The starting design was a helical minibinder of 94 residues that laid its first and fourth helices across the strands and loops of its target, a cupin domain-containing protein from Alphaproteobacteria. All structures and binding effects described here were computed, and none was measured in a laboratory.

Target sequence: MTVAAKSEIQIDNDEVRVTEWRLPPGSATGHHTHGMDYVVVPMADGEMTIVAPDGTRSLAQLKTGRSYARKAGVQHDVRNESTAEIVFLEIELKA

Starting binder sequence: MSEEEKRRIRRRYYINGLKEIILYAKERKGGVFGDRKKDFEKLLKQVENDEVTDKEIKKELKKLYKKAKKRVKKEPTKANKRAAAYLNIILKMP

A model of the two together, with the target as the first chain:
């Protein structure tokens, strides 16, 4: 049984939703669909495993402070198969 | 990946997608999601309780998507277009 990722909504207004995600080793966000364009801001260096709906796996390297953006429509499960905690902010753009 | 694993993953996307829709509908009354909040809540409960088949889930999502498209034609706001697109993504899960 996979341990669930921890999330905390920090901001949720008419313009943005900011969520802090903490993924202890062995945890996962679960399979989800992004309904908004979003920005990811890594809060720690790390490596996360991205699982697509068809089961395809890829690795993403996180560098503290090196933000990146993704478009609405992304579907994945984000897993921490490393030995360090993964922490990032997810900034969803409501406009 | 086995067919049972594919079904389990698909069910997770449905559940998580419906939860997000319902959350949005609580925050913004009316529009594509708000008009049909109770329908989405009923479907979520049915999926969580394993009361519906994948075929039945897709059928209900197709009905809701048709209503969403009509709602977008009536009021083509960015929010309504985004809501309809989100529902279509969930509906088209393999």
């Amino acid at each position: 049984m996979t341990v669930a990722a921890k999330s905390e909504i920090q901001i949720d207004n008419d313009e943005v939703r900011v969520t802090e995600w903490r993924l202890p080793p062995g945890s996962a966000t679960g399979h989800h669909t992004h309904g908004m364009d979003y920005v990811v801001v890594p809060m720690a260096d790390g490596e996360m495993t991205i699982v697509a709906p068809d089961g395809t796996r890829s690795l993403a390297q996180l560098k503290t402070g090196r933000s990146y953006a993704r478009k609405a429509g992304v579907q994945h499960d984000v897993r921490n198969e490393s030995t360090a905690e993964i922490v990032f902010l997810e900034i969803e753009l409501k406009a | 990946m086995s067919e049972e694993e594919k079904r389990r993953i698909r069910r997770r996307y449905y559940i998580n997608g419906l939860k997000e829709i319902i959350l949005y509908a609580k925050e913004r009354k009316g529009g594509v999601f708000g008009d049909r909040k109770k329908d989405f809540e009923k479907l979520l409960k049915q999926v969580e309780n394993d009361e519906v088949t994948d075929k039945e889930i897709k059928k209900e999502l197709k009905k809701l998507y048709k209503k969403a498209k009509k709602r977008v034609k009536k009021e083509p706001t960015k929010a309504n277009k985004r809501a309809a697109a989100y529902l279509n993504i969930i509906l088209k899960m393999p």

On the binder's first helix, Ile9, Arg12, Tyr13 and Asn16 gathered around target His31, while Glu20 and Glu27 formed salt bridges with target Arg17 and Lys94, respectively. On the fourth helix, Arg82 and Tyr86 covered the target from Thr33 to Met36, and Ile89 rested against target Gln75. Each step applied one or more mutations to the best design so far and was judged against it.

With Y13L and R82K together, the binder was predicted to hold the target less firmly. Tyr13 had lain against target His31, His32, Pro53 and Gln75, hydrogen bonding to His31 and the backbone of His76. Arg82 had leaned on target Met36 and Lys94. The variant could not be placed reliably on the target, and this step did not separate the two mutations.

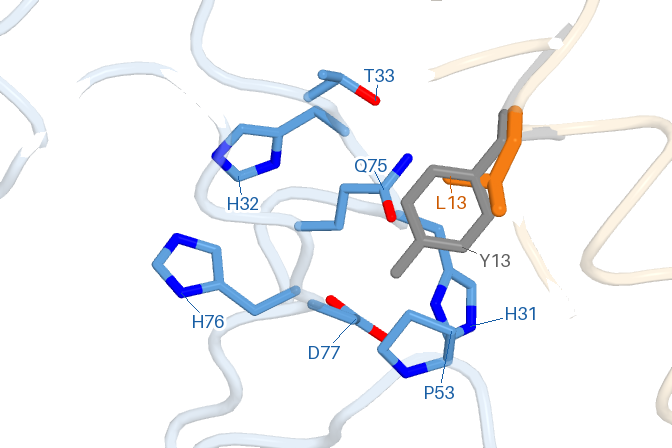
Y13L is overlaid on the earlier design's pose, with the old side chain gray, the new one orange, and target residues including His31, Pro53 and Gln75 blue. Only one of the repeated predictions is pictured each time, with dashes for its possible hydrogen bonds; the text counts only contacts that most of the models share.

Under Y13L alone, the computed affinity moved downward, again without a dependable binding geometry. The change at position 13 was therefore harmful by itself. Leucine is hydrophobic, but it lacks both the flat ring and the hydroxyl of tyrosine, and probably could not reproduce their mixture of packing and hydrogen bonding.

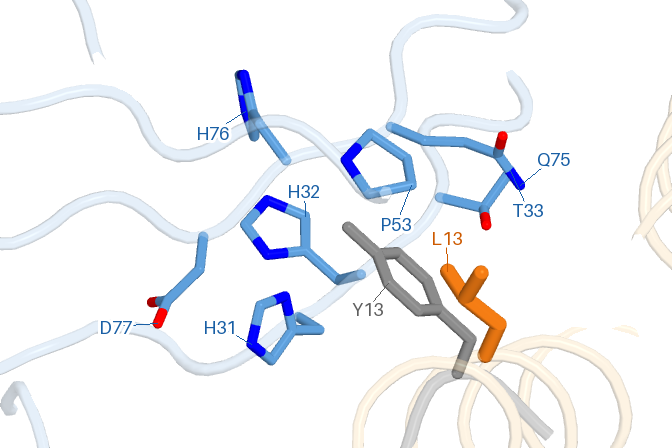
Y13L is superimposed on the earlier design's pose beside target His31, His32, Pro53, Gln75 and His76.

The Y13Q variant was expected to bind less tightly than the starting design. Glutamine can donate and accept hydrogen bonds, yet the binder's placement remained uncertain. A flexible polar chain was apparently a poor substitute for a rigid ring among the target's histidines and proline.

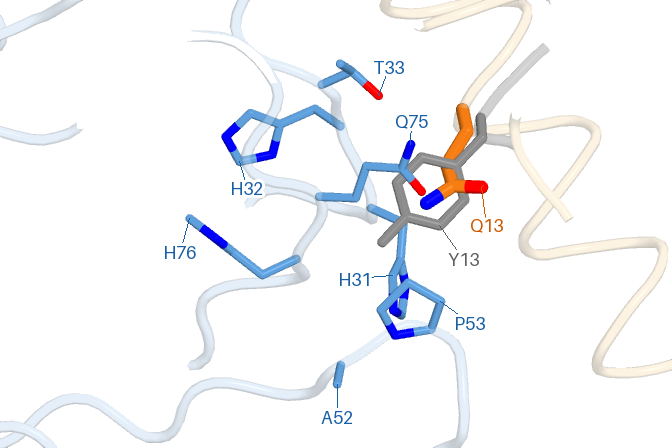
Y13Q is shown with target His31, His32, Pro53, Gln75 and His76.

The next step, Y86L, hurt predicted binding. On the fourth helix, Tyr86 had stretched over target Thr33, His34 and Gly35, whereas no trustworthy contacts could be assigned to leucine. Glycine leaves the backbone exposed, and a broad aromatic face may cover such a surface better than a branched side chain.

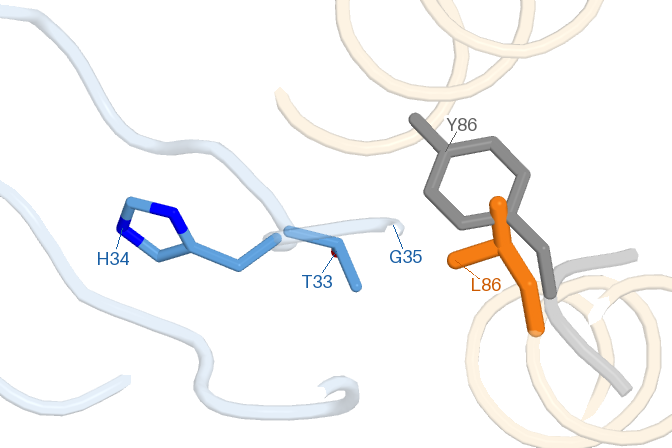
Y86L is shown beside target Thr33, His34 and Gly35.

With I9K, the modelled binder gripped the target less firmly. Ile9 had rested on target His31, and the lysine variant found no well-defined position. Losing a compact hydrophobic contact or bringing a positive charge near target Arg79 could have been responsible. The starting design remained the best so far.

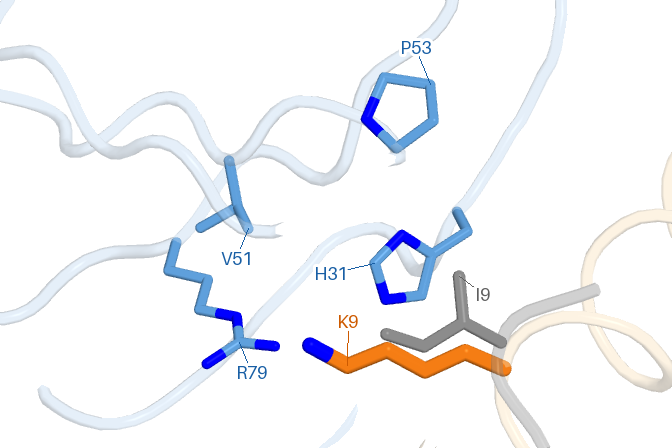
I9K is laid onto the earlier design's pose near target His31, Val51, Pro53 and Arg79.

Under G17D, the predicted affinity rose sharply. Gly17, on the first helix, had made no lasting contact with the target. Aspartate reached target Thr33, packed against it and hydrogen bonded to both its side chain and its backbone. Binder Ile89 also moved from target Gln75 to Thr33, while binder Tyr13 lost its hydrogen bond to target His31. A short carboxylate can accept bonds from a neighboring hydroxyl and backbone amide, which probably made an unused position into an anchor. G17D was carried forward.

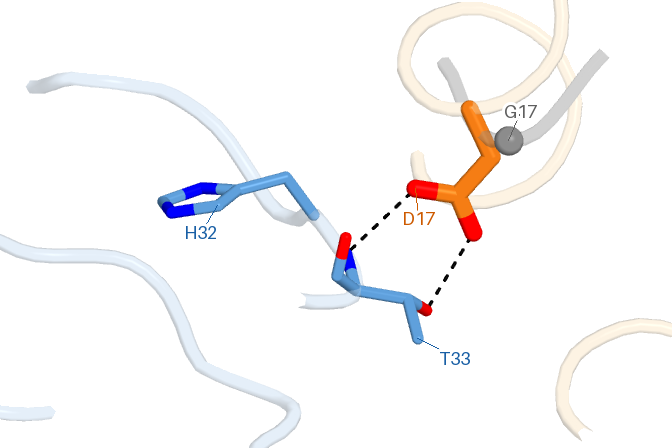
G17D is shown with target His32 and Thr33.

The Y86I variant was expected to bind far less tightly than this new best design. Tyr86 had been hydrogen bonding to the backbone of target Thr33 as well as covering Thr33 through Gly35. With isoleucine, which offers neither a ring nor a polar group, the arrangement of the complex became uncertain. As with leucine, hydrophobicity alone seemed insufficient.

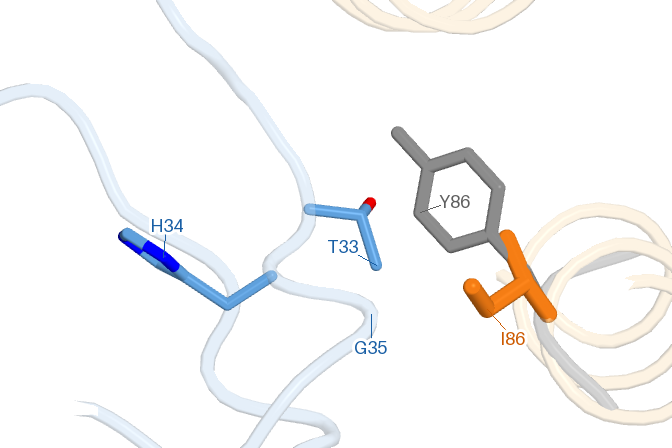
Y86I is overlaid on the earlier design's pose beside target Thr33, His34 and Gly35.

Next came R12Q with R82Y, a pair that helped predicted binding. Arg12 had touched target His31 but lay near the like charge of target Arg79. Glutamine kept the contact, removed that charge and added a hydrogen bond to the His31 backbone. At binder position 82, tyrosine gave up arginine's packing and backbone hydrogen bond with target Lys94 and settled over Gly35 and Met36.

Elsewhere on the binder, Tyr13 regained its bond to target His31, Asn16 gained contact with target His32, and Tyr86 lost contact with target His34. Relief of repulsion and new aromatic packing were both plausible contributors, but neither mutation was tested alone. Both were kept.

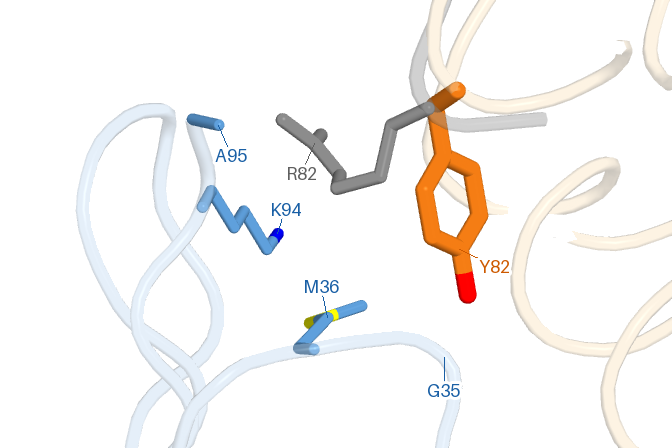
R82Y is shown with target Gly35, Met36, Lys94 and Ala95.

With N16E and R28L, the binder was predicted to hold the target far less firmly. Glu16 still touched target His32 but lost asparagine's hydrogen bond to the His31 backbone, perhaps because a carboxylate cannot donate one. In the loop after the first helix, Arg28 had formed a salt bridge with target Asp14, despite lying near Lys94, and leucine made no persistent contact. Binder Gln12 and Tyr86 also lost their bonds to the target backbone, and Asp17 its packing against target Thr33. The damage could not be divided between the mutations.

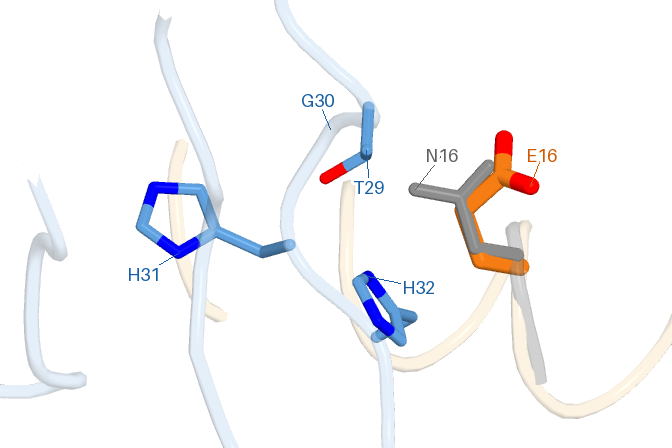
N16E is shown beside target Thr29, Gly30, His31 and His32.

Under Y86E, the computed affinity fell. Glutamate still touched target Gly35 but lost the packing and backbone hydrogen bond at Thr33, and binder Ile89 lost touch with that threonine too. A charged replacement had now fallen short alongside the aliphatic ones, suggesting that the site favored tyrosine's combination of breadth and a hydroxyl.

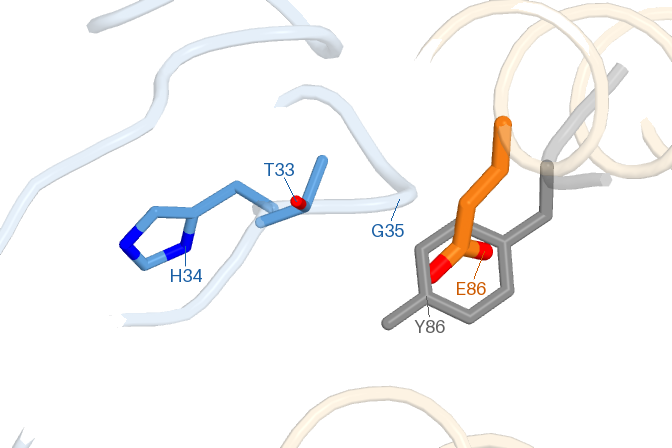
Y86E is shown with target Thr33, His34 and Gly35.

The N16T variant was expected to bind less tightly than the best design so far. Threonine preserved both the hydrogen bond to the backbone of target His31 and the contact with His32, so its own contacts did not explain the result. Neighboring binder Asp17, however, no longer packed against target Thr33. Threonine branches close to the backbone and may have disturbed the local fit of the helix.

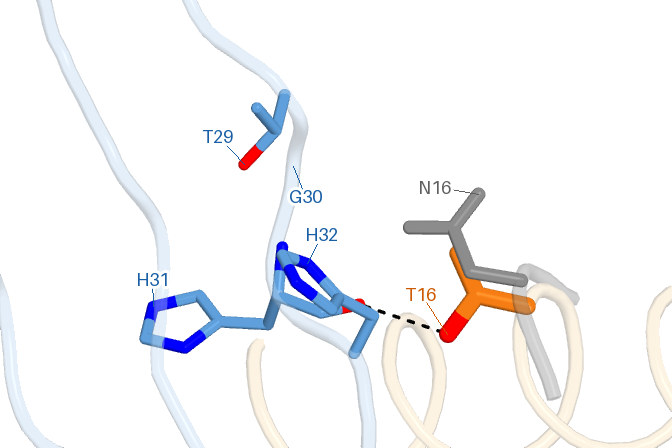
N16T is shown beside target Thr29, Gly30, His31 and His32.

The following step combined M1G and E20R, and it hurt predicted binding badly. Glycine removed the contact between the binder's first residue and target Asp54. Glu20 had formed a salt bridge with target Arg17, although it also lay near target Glu92. Arginine lost that bridge and lay against target His32, while the binder shifted and its Leu23 met target Arg17. Reversing a paired charge was a likely cause, though the methionine's share remained unknown.

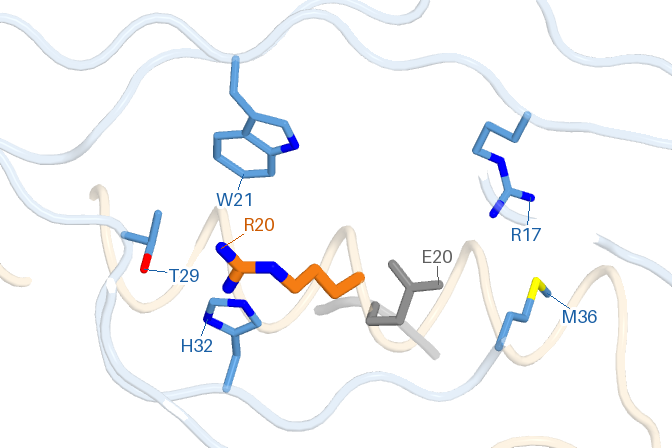
E20R is shown with target Arg17, Trp21, Thr29, His32 and Met36.

With Y13H, the modelled binder held the target less firmly. Histidine retained contact with target His31, His32 and Gln75 and formed a hydrogen bond to Thr33. It lost tyrosine's bonds to target His31 and the His76 backbone, and no longer reached Pro53, which binder Ile9 now touched. Even a polar aromatic ring seemed inadequate without the reach of tyrosine.

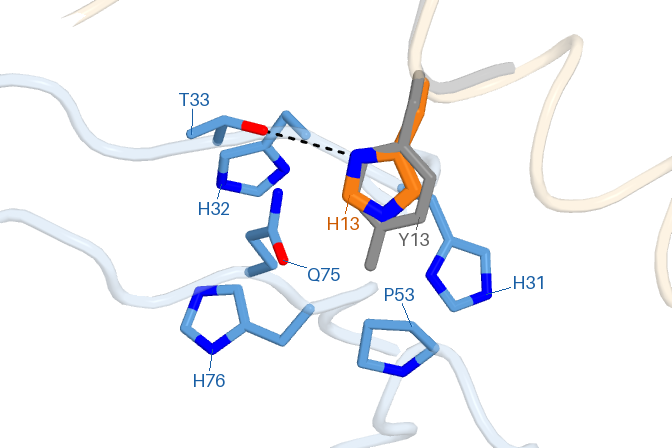
Y13H is shown among target His31, His32, Thr33, Pro53, Gln75 and His76.

Under E27V, the predicted affinity moved upward. In the best design so far, Glu27, at the end of the first helix, no longer showed its initial salt bridge and pressed against the negatively charged target Asp12. Valine kept that contact without the charge and also touched target Asn13. Binder Arg28 was no longer close to target Lys94 either. Less repulsion and broader packing probably explained the gain, and E27V was retained.

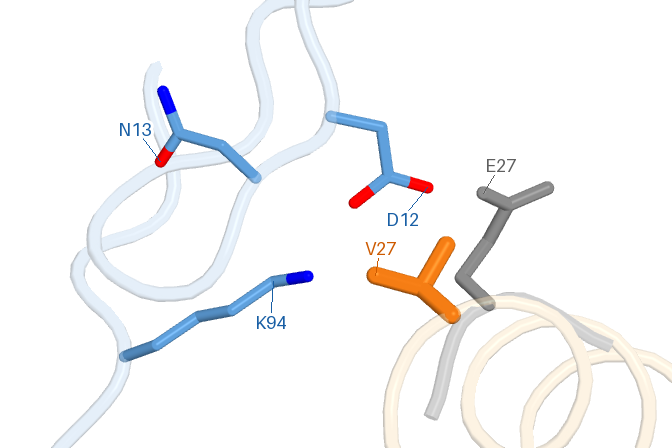
E27V is shown with target Asp12, Asn13 and Lys94.

The Y13V variant was expected to bind far less tightly than the updated design. Valine touched only target His31 and Gln75 and made none of tyrosine's hydrogen bonds. Farther away, binder Val27 lost target Asn13, while binder Arg28 lost a bond to the backbone of target Asp14 and again approached Lys94. New contacts from binder Ile9 to target Pro53 and from binder Met93 to target Gln75 evidently did not make up for so small a side chain.

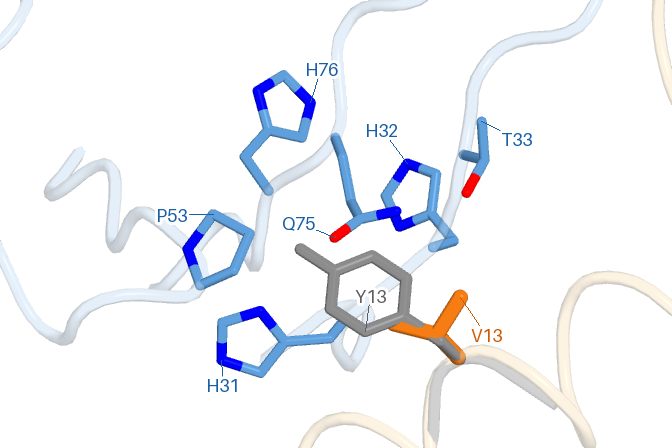
Y13V is shown among target His31, His32, Pro53, Gln75 and His76.

The I9H step left predicted binding about the same. Like isoleucine, histidine rested against target His31, and it added a hydrogen bond to that residue. The bond may only have repaid the cost of taking polar groups out of water. With no clear advantage to the change, Ile9 stayed.

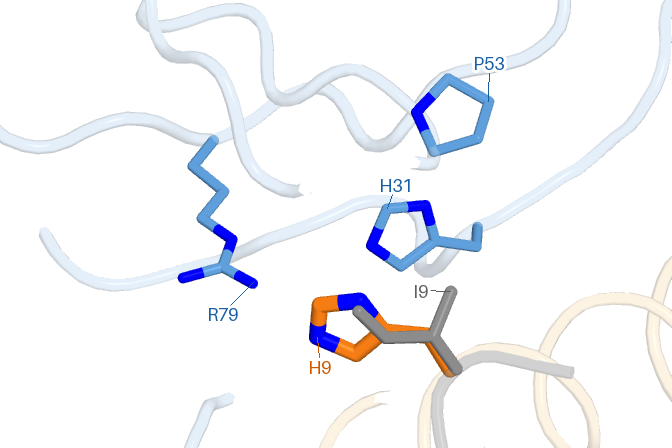
I9H is shown near target His31, Pro53 and Arg79.

The best design overall carried R12Q, G17D, E27V and R82Y. It ranked far above the start in predicted binding, and its interface was modelled with confidence.

Final binder sequence: MSEEEKRRIRRQYYINDLKEIILYAKVRKGGVFGDRKKDFEKLLKQVENDEVTDKEIKKELKKLYKKAKKRVKKEPTKANKYAAAYLNIILKMP

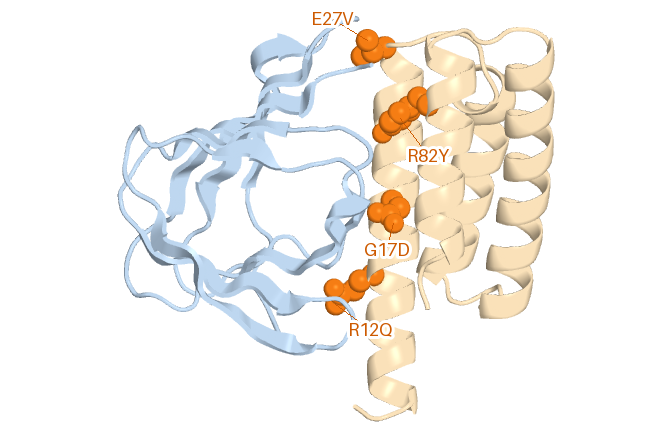
The final complex is shown with the target pale blue, the binder pale orange and the side chains that differ from the start as orange spheres.

Taken together, the predictions favored a binder that met the target segment from His31 to Met36 with aromatic packing and hydrogen bonds, especially to its backbone. Tyrosine at binder positions 13 and 86 outperformed every replacement tried, and aspartate at 17 gave a large gain while engaging target Thr33. Around target His31, the preferred binder residues were asparagine at 16 and either isoleucine or histidine at 9. Glutamine at 12 and tyrosine at 82 were favored as a pair.

Beyond that segment, the predictions favored uncharged valine at binder position 27, beside target Asp12. They also supported keeping binder Glu20 opposite target Arg17 and binder Arg28 opposite target Asp14, although that evidence came from double mutations. The changes to avoid were smaller side chains at 13 or 86, lysine at 9, threonine at 16, and probably any that broke a salt bridge or set like charges together without a compensating partner.